Researcher: This site on a bacterial DUF952 domain-containing protein mixes leucines and phenylalanines with charged glutamates and an arginine. How does a 72-residue minibinder cover the greasy parts while accommodating the charges?

The target sequence is: MFHIAQAARFEAAGRSGIYEPELYPLEGFIHCSFIEQVVPVANRLFKGQRNLVLLEFECAQLEAPVKLENLEGGEGLFPHLYGVLPVSAISTVHEFDCDTHGEFSLPAALSR

The starting binder is: MSEYERRYLRWARRSGELSEAYRMARALKAHGFFAPSTWERLGYLAESGDREKLREFKERMRRFLRERGIPY

Here is the predicted structure of the unmutated complex.
């Protein structure tokens, strides 16, 4: 399972051991994605943004509940983590950059 | 004007709950707390008619701004 994070927020989490996006108190959960949802979400919501990382983690490592929901409209259900993300649950931190047109693609390690 | 702001404005015109939610969203954006998904959720909740979830989300916005001393 994946989460698109601001690199600075993830770096701060390295000190506390807990990743919390800045707007978590506002939204009430962390937005997550299955692998096939990552690029569509990135290009819809993060197009052209820089200083991002893609966090990879396993649901089995989480104590907080994950709910499949659609609270923003559009197609499909997205996993929402109702709690903060322990850094210990993160298996891989992928570099996540857009091209010159602001478009994202999957990191090479996740491509087949 | 961003696509997310445009969606929010459409919701605000239709719902009649324009003043507080709109002011809070503008205050959030003006102070650098921009989240496109936040505006999509406001529009979605307003259009879906889920008044309880909309009220809860507005209260989260209000609390977030209040805790940071941001007027709206």
């Amino acid at each position: 399972m994946f989460h698109i994070a601001q690199a600075a927020r993830f770096e701060a989490a390295g000190r506390s051991g807990i990743y919390e996006p800045e707007l978590y108190p506002l939204e009430g959960f962390i937005h997550c994605s299955f692998i096939e949802q990552v690029v569509p979400v990135a290009n819809r919501l993060f197009k052209g943004q820089r200083n991002l990382v893609l966090l990879e983690f396993e649901c089995a490592q989480l104590e907080a509940p994950v709910k499949l929901e659609n609270l923003e409209g559009g197609e499909g259900l997205f996993p929402h983590l109702y709690g903060v993300l322990p850094v210990s649950a993160i298996s891989t931190v992928h570099e996540f950059d857009c091209d010159t047109h602001g478009e994202f693609s999957l990191p090479a390690a996740l491509s087949r | 004007m961003s696509e997310y702001e445009r969606r929010y404005l459409r919701w605000a015109r239709r719902s009649g709950e324009l003043s507080e939610a709109y002011r809070m969203a503008r205050a959030l954006k003006a102070h650098g707390f921009f989240a496109p998904s936040t505006w999509e959720r406001l529009g979605y909740l307003a259009e879906s008619g889920d008044r309880e979830k909309l009220r809860e989300f507005k209260e989260r916005m209000r609390r977030f701004l209040r805790e940071r001393g941001i007027p709206y």

Modeller: Every structure and binding effect here is a computed prediction, not a measurement. Each candidate edits the running best and is compared with it.

Researcher: Binder Lys29, in helix 2, has no lasting target contact. Does Lys29Ala disrupt the predicted association?

Modeller: No, association looks unaffected. Alanine makes no lasting contact either, which probably explains the indifference. The starting design stays.

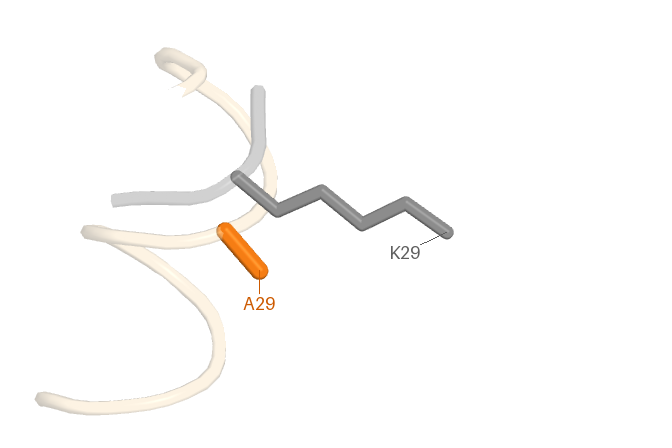
Lys29Ala, with no target residue near enough to draw; close-ups show the old side chain gray, the new one orange and target residues blue. Each close-up shows one of several predicted models, with close polar atoms joined by dashes; the discussion ignores those that don't recur across predictions.

Researcher: Binder Ser2, in a loop, has no regular partner, while Ser37 in helix 3 hydrogen-bonds to target Glu27. After Ser2Asn+Ser37His, does the binder attach better?

Modeller: Yes, it is predicted to attach better, and both edits carry forward. His37 hydrogen-bonds to target His31 and rests against it and Leu45. Binder Phe34 now reaches target Phe46 and Gln49, and binder Pro36 also meets Phe46. Asn2 finds no partner, so the ring is the likelier cause, though it isn't tested alone.

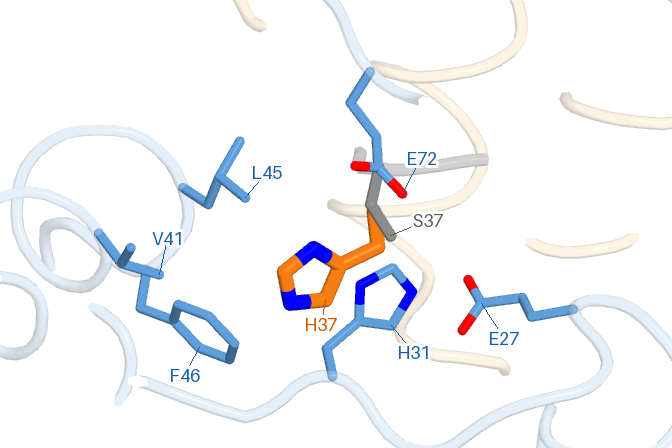
Ser37His, with target Glu27, His31, Leu45 and Phe46.

Researcher: The binder's loop residue Phe34 touches target Gln6, Phe46 and Gln49. Its Phe64, in helix 4, covers target Leu23, Pro25 and Leu26. Does Phe34Tyr+Phe64Ile reduce binding?

Modeller: Yes, predicted binding falls sharply, and no reliable complex emerges. The added hydroxyl might fit poorly, or isoleucine might cover too little, but the two can't be separated.

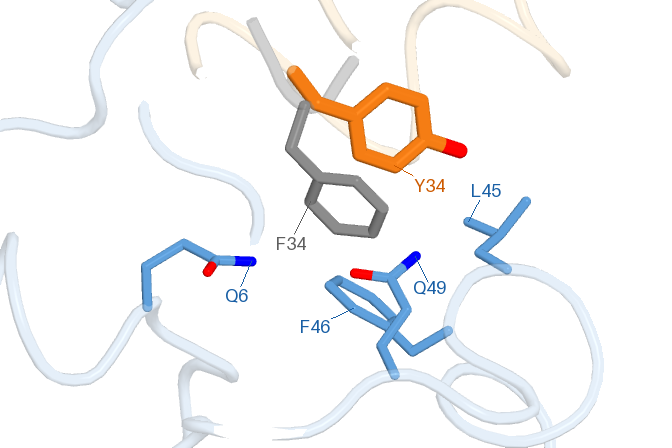
Phe34Tyr, with target Gln6, Leu45, Phe46 and Gln49.

Researcher: Binder Gly32, in a loop, grazes target Glu22. Arg60, in helix 4, lies against target Leu26 and hydrogen-bonds to its backbone. Does Gly32Lys+Arg60Val leave binding better or worse?

Modeller: Far worse in the prediction, with no trustworthy placement. Glycine may permit a turn that lysine strains, and valine is short and poorly suited to helices. Either could matter.

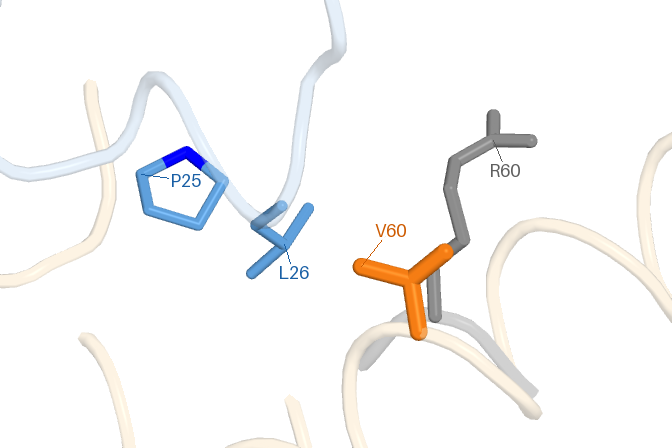
Arg60Val laid onto the earlier design's pose, with target Pro25 and Leu26.

Researcher: Binder Phe33, in the loop, sits against target Glu22 and Leu23. Tyr44, in helix 3, lies across target Leu71, Glu72 and Gly73. Is Phe33Tyr+Tyr44Asn a stronger binder, a weaker one or no change?

Modeller: A much weaker predicted binder. Tyr33 keeps the same partners, but Asn44 reaches only Glu72, hydrogen-bonding to its backbone. Binder Leu28 also leaves target Leu26, and binder Thr38 loses a backbone hydrogen bond with target Glu27. Perhaps the new bond cannot replace a broad ring, although Tyr33 may share the blame.

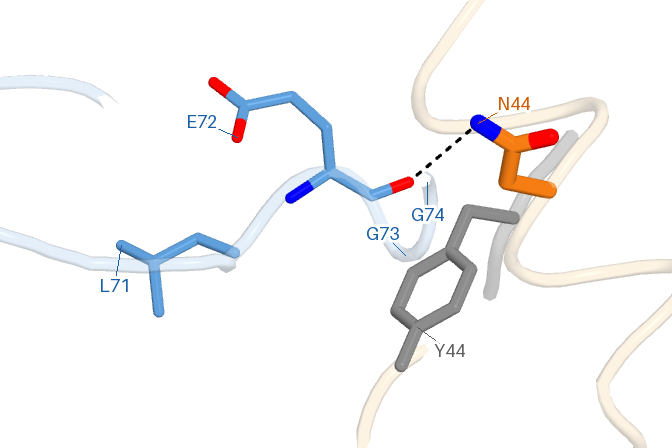
Tyr44Asn, with target Leu71, Glu72 and Gly73.

Researcher: Back to binder Phe64, over target Leu23, Pro25 and Leu26. Would Phe64Val alone be a gain or a loss?

Modeller: A large predicted loss, leaving no dependable binding mode. This edit is isolated, so the position matters. Valine is probably too small to span that nonpolar patch, and similar trouble may have affected isoleucine.

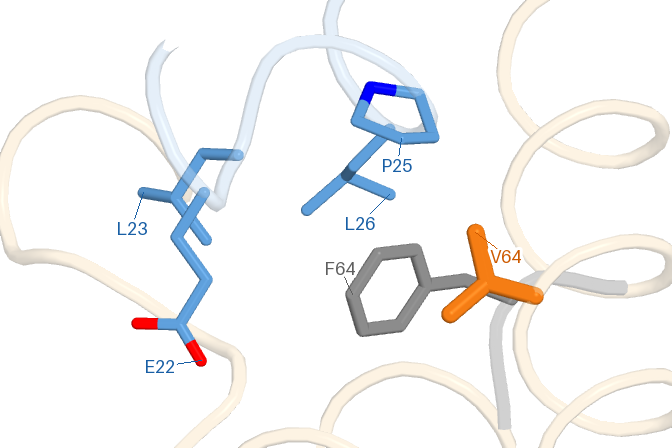
Phe64Val, with target Glu22, Leu23, Pro25 and Leu26.

Researcher: Binder Pro36, in helix 3, touches target Leu45 and Phe46, and Phe57, in helix 4, touches target Leu26. Does Pro36Phe+Phe57Ile disrupt association?

Modeller: Yes, modelled association suffers. Phe36 keeps only Leu45, Ile57 has no lasting contact, and binder His37 loses its hydrogen bond to target His31. Replacing proline may unsettle the start of the helix, but neither edit is isolated.

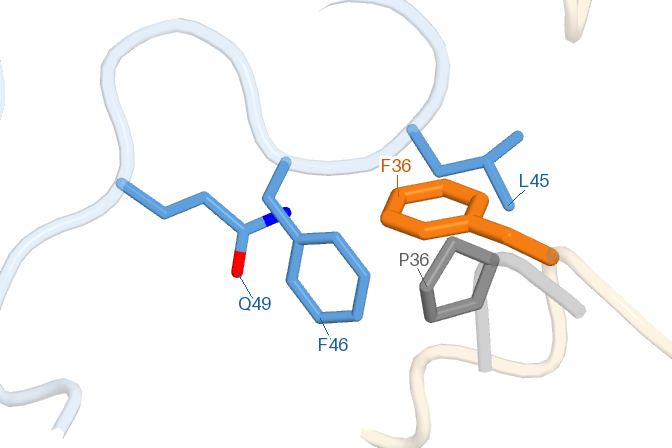
Pro36Phe, with target Leu45, Phe46 and Gln49.

Researcher: Binder Phe33 still meets target Glu22 and Leu23, and binder Tyr44 the target's Leu71 to Gly73. Does Phe33Asn+Tyr44Arg attach better?

Modeller: No, it is expected to attach far less well, and its position on the target is uncertain. Arginine might seem suited to Glu72, but removing both rings probably sacrifices too much packing.

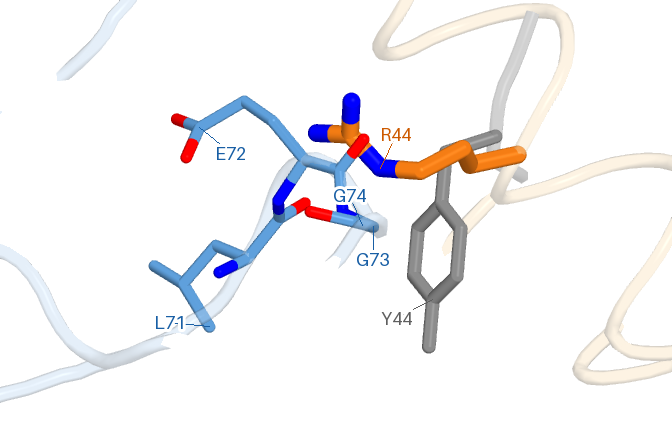
Tyr44Arg laid onto the earlier design's pose, with target Leu71, Glu72 and Gly73.

Researcher: Binder His37 hydrogen-bonds to target His31 and touches Leu45, while binder Phe57 contacts target Leu26. Does His37Tyr+Phe57Leu reduce binding?

Modeller: No, predicted binding increases, making this the running best. Tyr37 nestles against target His31, Leu45 and Phe46, while Leu57 only brushes Leu26. Binder Ala35 gains target Leu23. The larger ring may outweigh the hydrogen bonds lost to target His31 and Glu27, though credit belongs to the pair. Close contact from position 57 appears dispensable.

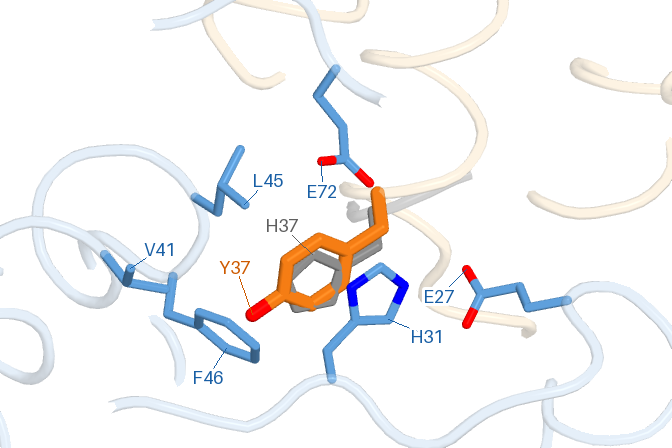
His37Tyr, with target His31, Val41, Leu45 and Phe46.

Researcher: Binder Thr38, in helix 3, hydrogen-bonds to target Glu27. Does Thr38Ile leave binding better or worse?

Modeller: Better, by prediction, and it carries forward. Ile38 presses against Glu27, while binder Ala35 lets go of target Leu23. Glutamate has a nonpolar stem, and covering it may be worth more than a hydrogen bond that water can also supply.

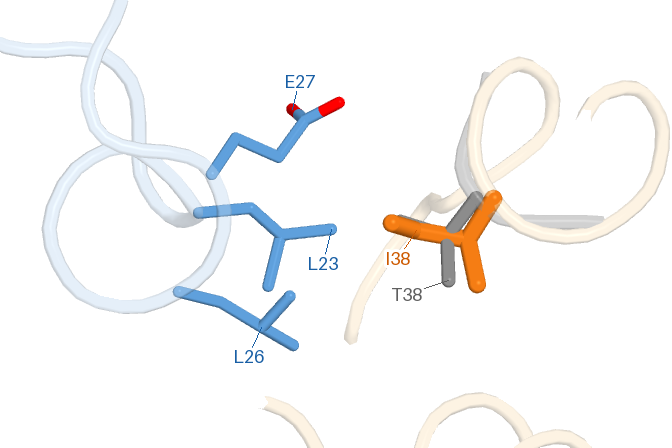
Thr38Ile, with target Leu23, Leu26 and Glu27.

Researcher: Binder Phe33 rests on target Glu22 and Leu23, and binder Tyr37 on target His31, Leu45 and Phe46. Is Phe33Lys+Tyr37Ser stronger, weaker or unchanged?

Modeller: Much weaker, as computed. Lys33 forms a salt bridge with target Glu22, and Ser37 hydrogen-bonds to target Glu27. However, both rings are gone, binder Phe34 leaves target Phe46 and Gln49, and binder Arg60 loses its backbone partner. The new polar contacts apparently cannot repay the lost packing.

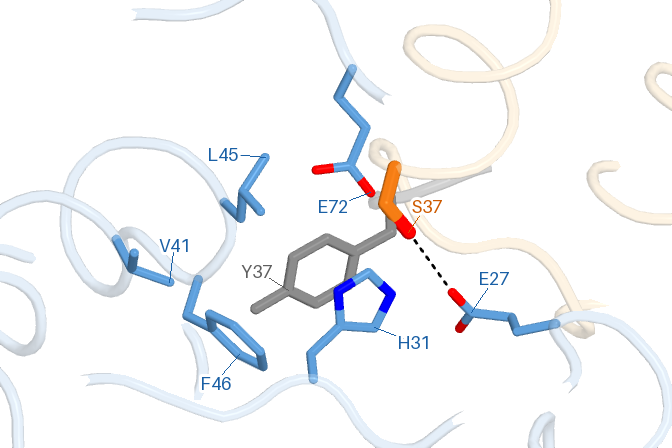
Tyr37Ser, with target Glu27, His31, Leu45 and Phe46.

Researcher: Binder Arg60 hydrogen-bonds to the backbone of target Leu26. Would Arg60Gln be a gain or a loss?

Modeller: Neither, in the prediction, so arginine stays. Gln60 leans on Leu26 without that bond, suggesting that neither the bond nor the positive charge is essential.

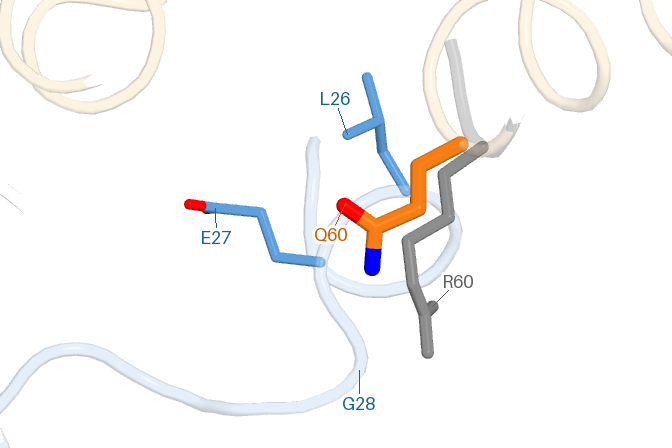
Arg60Gln, with target Leu26, Glu27 and Gly28.

Researcher: Binder Glu40, in helix 3, forms a salt bridge with target Arg44 and touches Leu45 and the like-charged Glu72. Binder Phe64 covers target Leu23, Pro25 and Leu26. Does Glu40Asn+Phe64Val disrupt association?

Modeller: Yes, predicted association is severely disrupted, with no credible docking. Phe64Val did that alone in an earlier design, so this says little about Asn40.

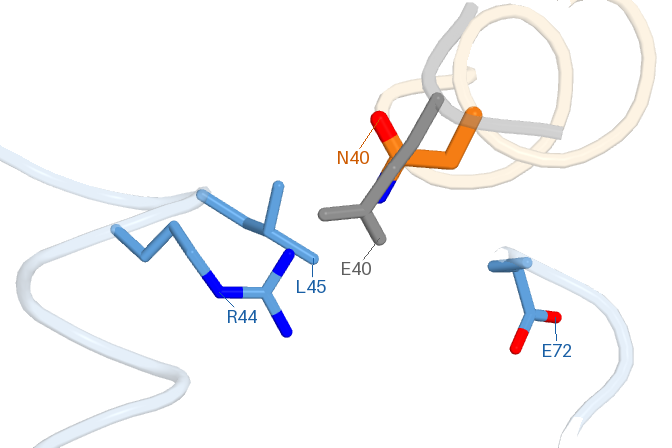
Glu40Asn, with target Arg44, Leu45 and Glu72.

Researcher: From those same residues and contacts, does Glu40Asp+Phe64Tyr attach better?

Modeller: No, it is modelled to attach less well. The shorter Asp40 keeps the salt bridge but loses target Leu45, and binder Arg7 comes near the like-charged target Arg44. Tyr64 retains the ring's partners and adds a hydrogen bond to the backbone of target Glu22. Reduced reach or the cost of burying a hydroxyl could explain it; the contacts don't settle which.

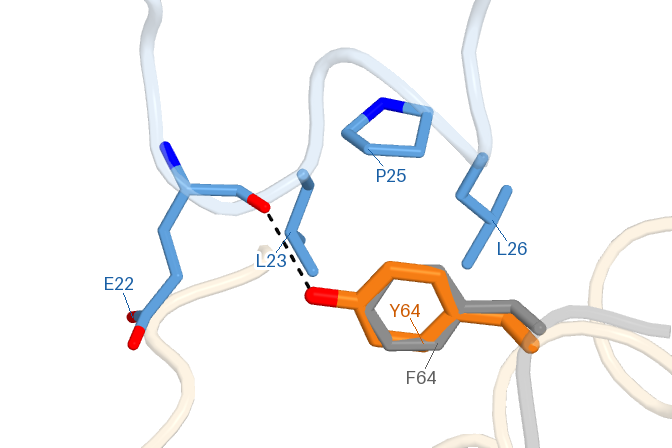
Phe64Tyr, with target Glu22, Leu23, Pro25 and Leu26.

Researcher: Binder Tyr44 now lies on target Glu72 and Gly73, and binder Arg60 bonds to target Leu26's backbone. Does Tyr44Glu+Arg60Leu reduce binding?

Modeller: Yes, predicted binding drops greatly. Glu44 touches only Glu72, Leu60 rests on Leu26, and binder Arg41 loses target Leu71, despite added contacts from binder Phe34 and Pro36. Since position 60 tolerates glutamine, I suspect the swap of a ring for an acid beside Glu72, but leucine isn't cleared.

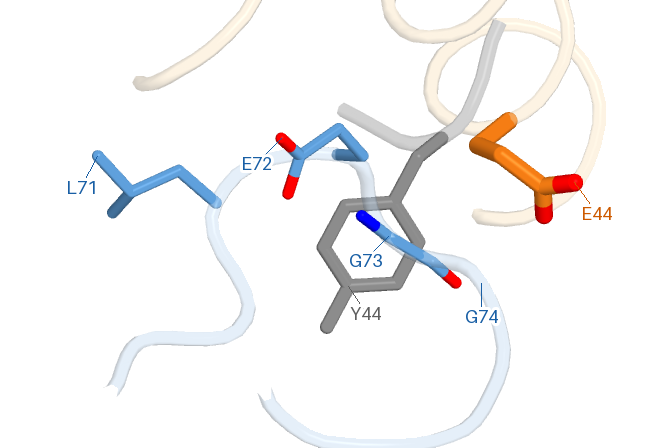
Tyr44Glu, with target Leu71, Glu72 and Gly73.

Researcher: Binder Phe34 touches target Phe46 and Gln49, and binder Tyr37 touches target His31, Leu45 and Phe46. Does Phe34Leu+Tyr37Trp leave binding better or worse?

Modeller: Far worse, as modelled. Leu34 meets target Gln6 and Phe46. Trp37 keeps target His31 and Leu45 and trades Phe46 for Val41, Glu72 and Phe78. That wider reach doesn't explain the decline; tryptophan may crowd the site, or the ring at 34 may be missed.

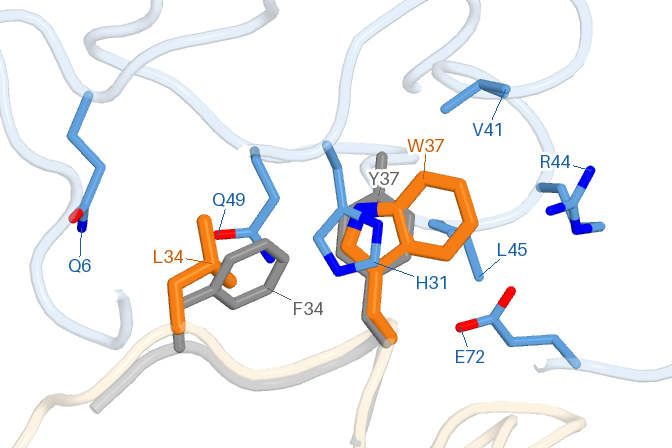
Phe34Leu+Tyr37Trp, with target Gln6, His31, Val41, Leu45 and Glu72.

Researcher: Which design comes out best overall?

Modeller: The one carrying Ser2Asn+Ser37Tyr+Thr38Ile+Phe57Leu. It is predicted to bind far better than the start, with a confidently modelled interface.

Its sequence is: MNEYERRYLRWARRSGELSEAYRMARALKAHGFFAPYIWERLGYLAESGDREKLRELKERMRRFLRERGIPY

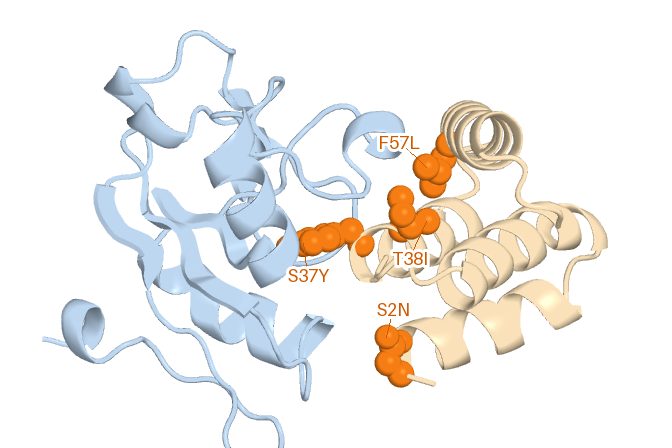
The whole final complex, with the target pale blue, the binder pale orange and side chains that differ from the start as orange spheres.

Researcher: What does this target want from a binder?

Modeller: The predictions favor broad packing, largely by rings. Binder Phe64 covers target Leu23, Pro25 and Leu26, helped at Leu26 by binder Leu28 and Met61. Binder Tyr37 fits against target His31, Leu45 and Phe46, and nonpolar Ile38 suits target Glu27.

They also favor keeping binder Phe33 on target Glu22 and Leu23, Phe34 on target Phe46 and Gln49, Pro36 on target Leu45, Tyr44 on target Glu72 and Gly73, and Glu40 paired with target Arg44, though these positions change only in paired edits. Binder position 29 accepts alanine, and 60 accepts glutamine.

The predictions argue against shrinking Phe64, trading interface rings for polar or charged side chains, and assuming that a bigger ring or an extra hydrogen bond will help.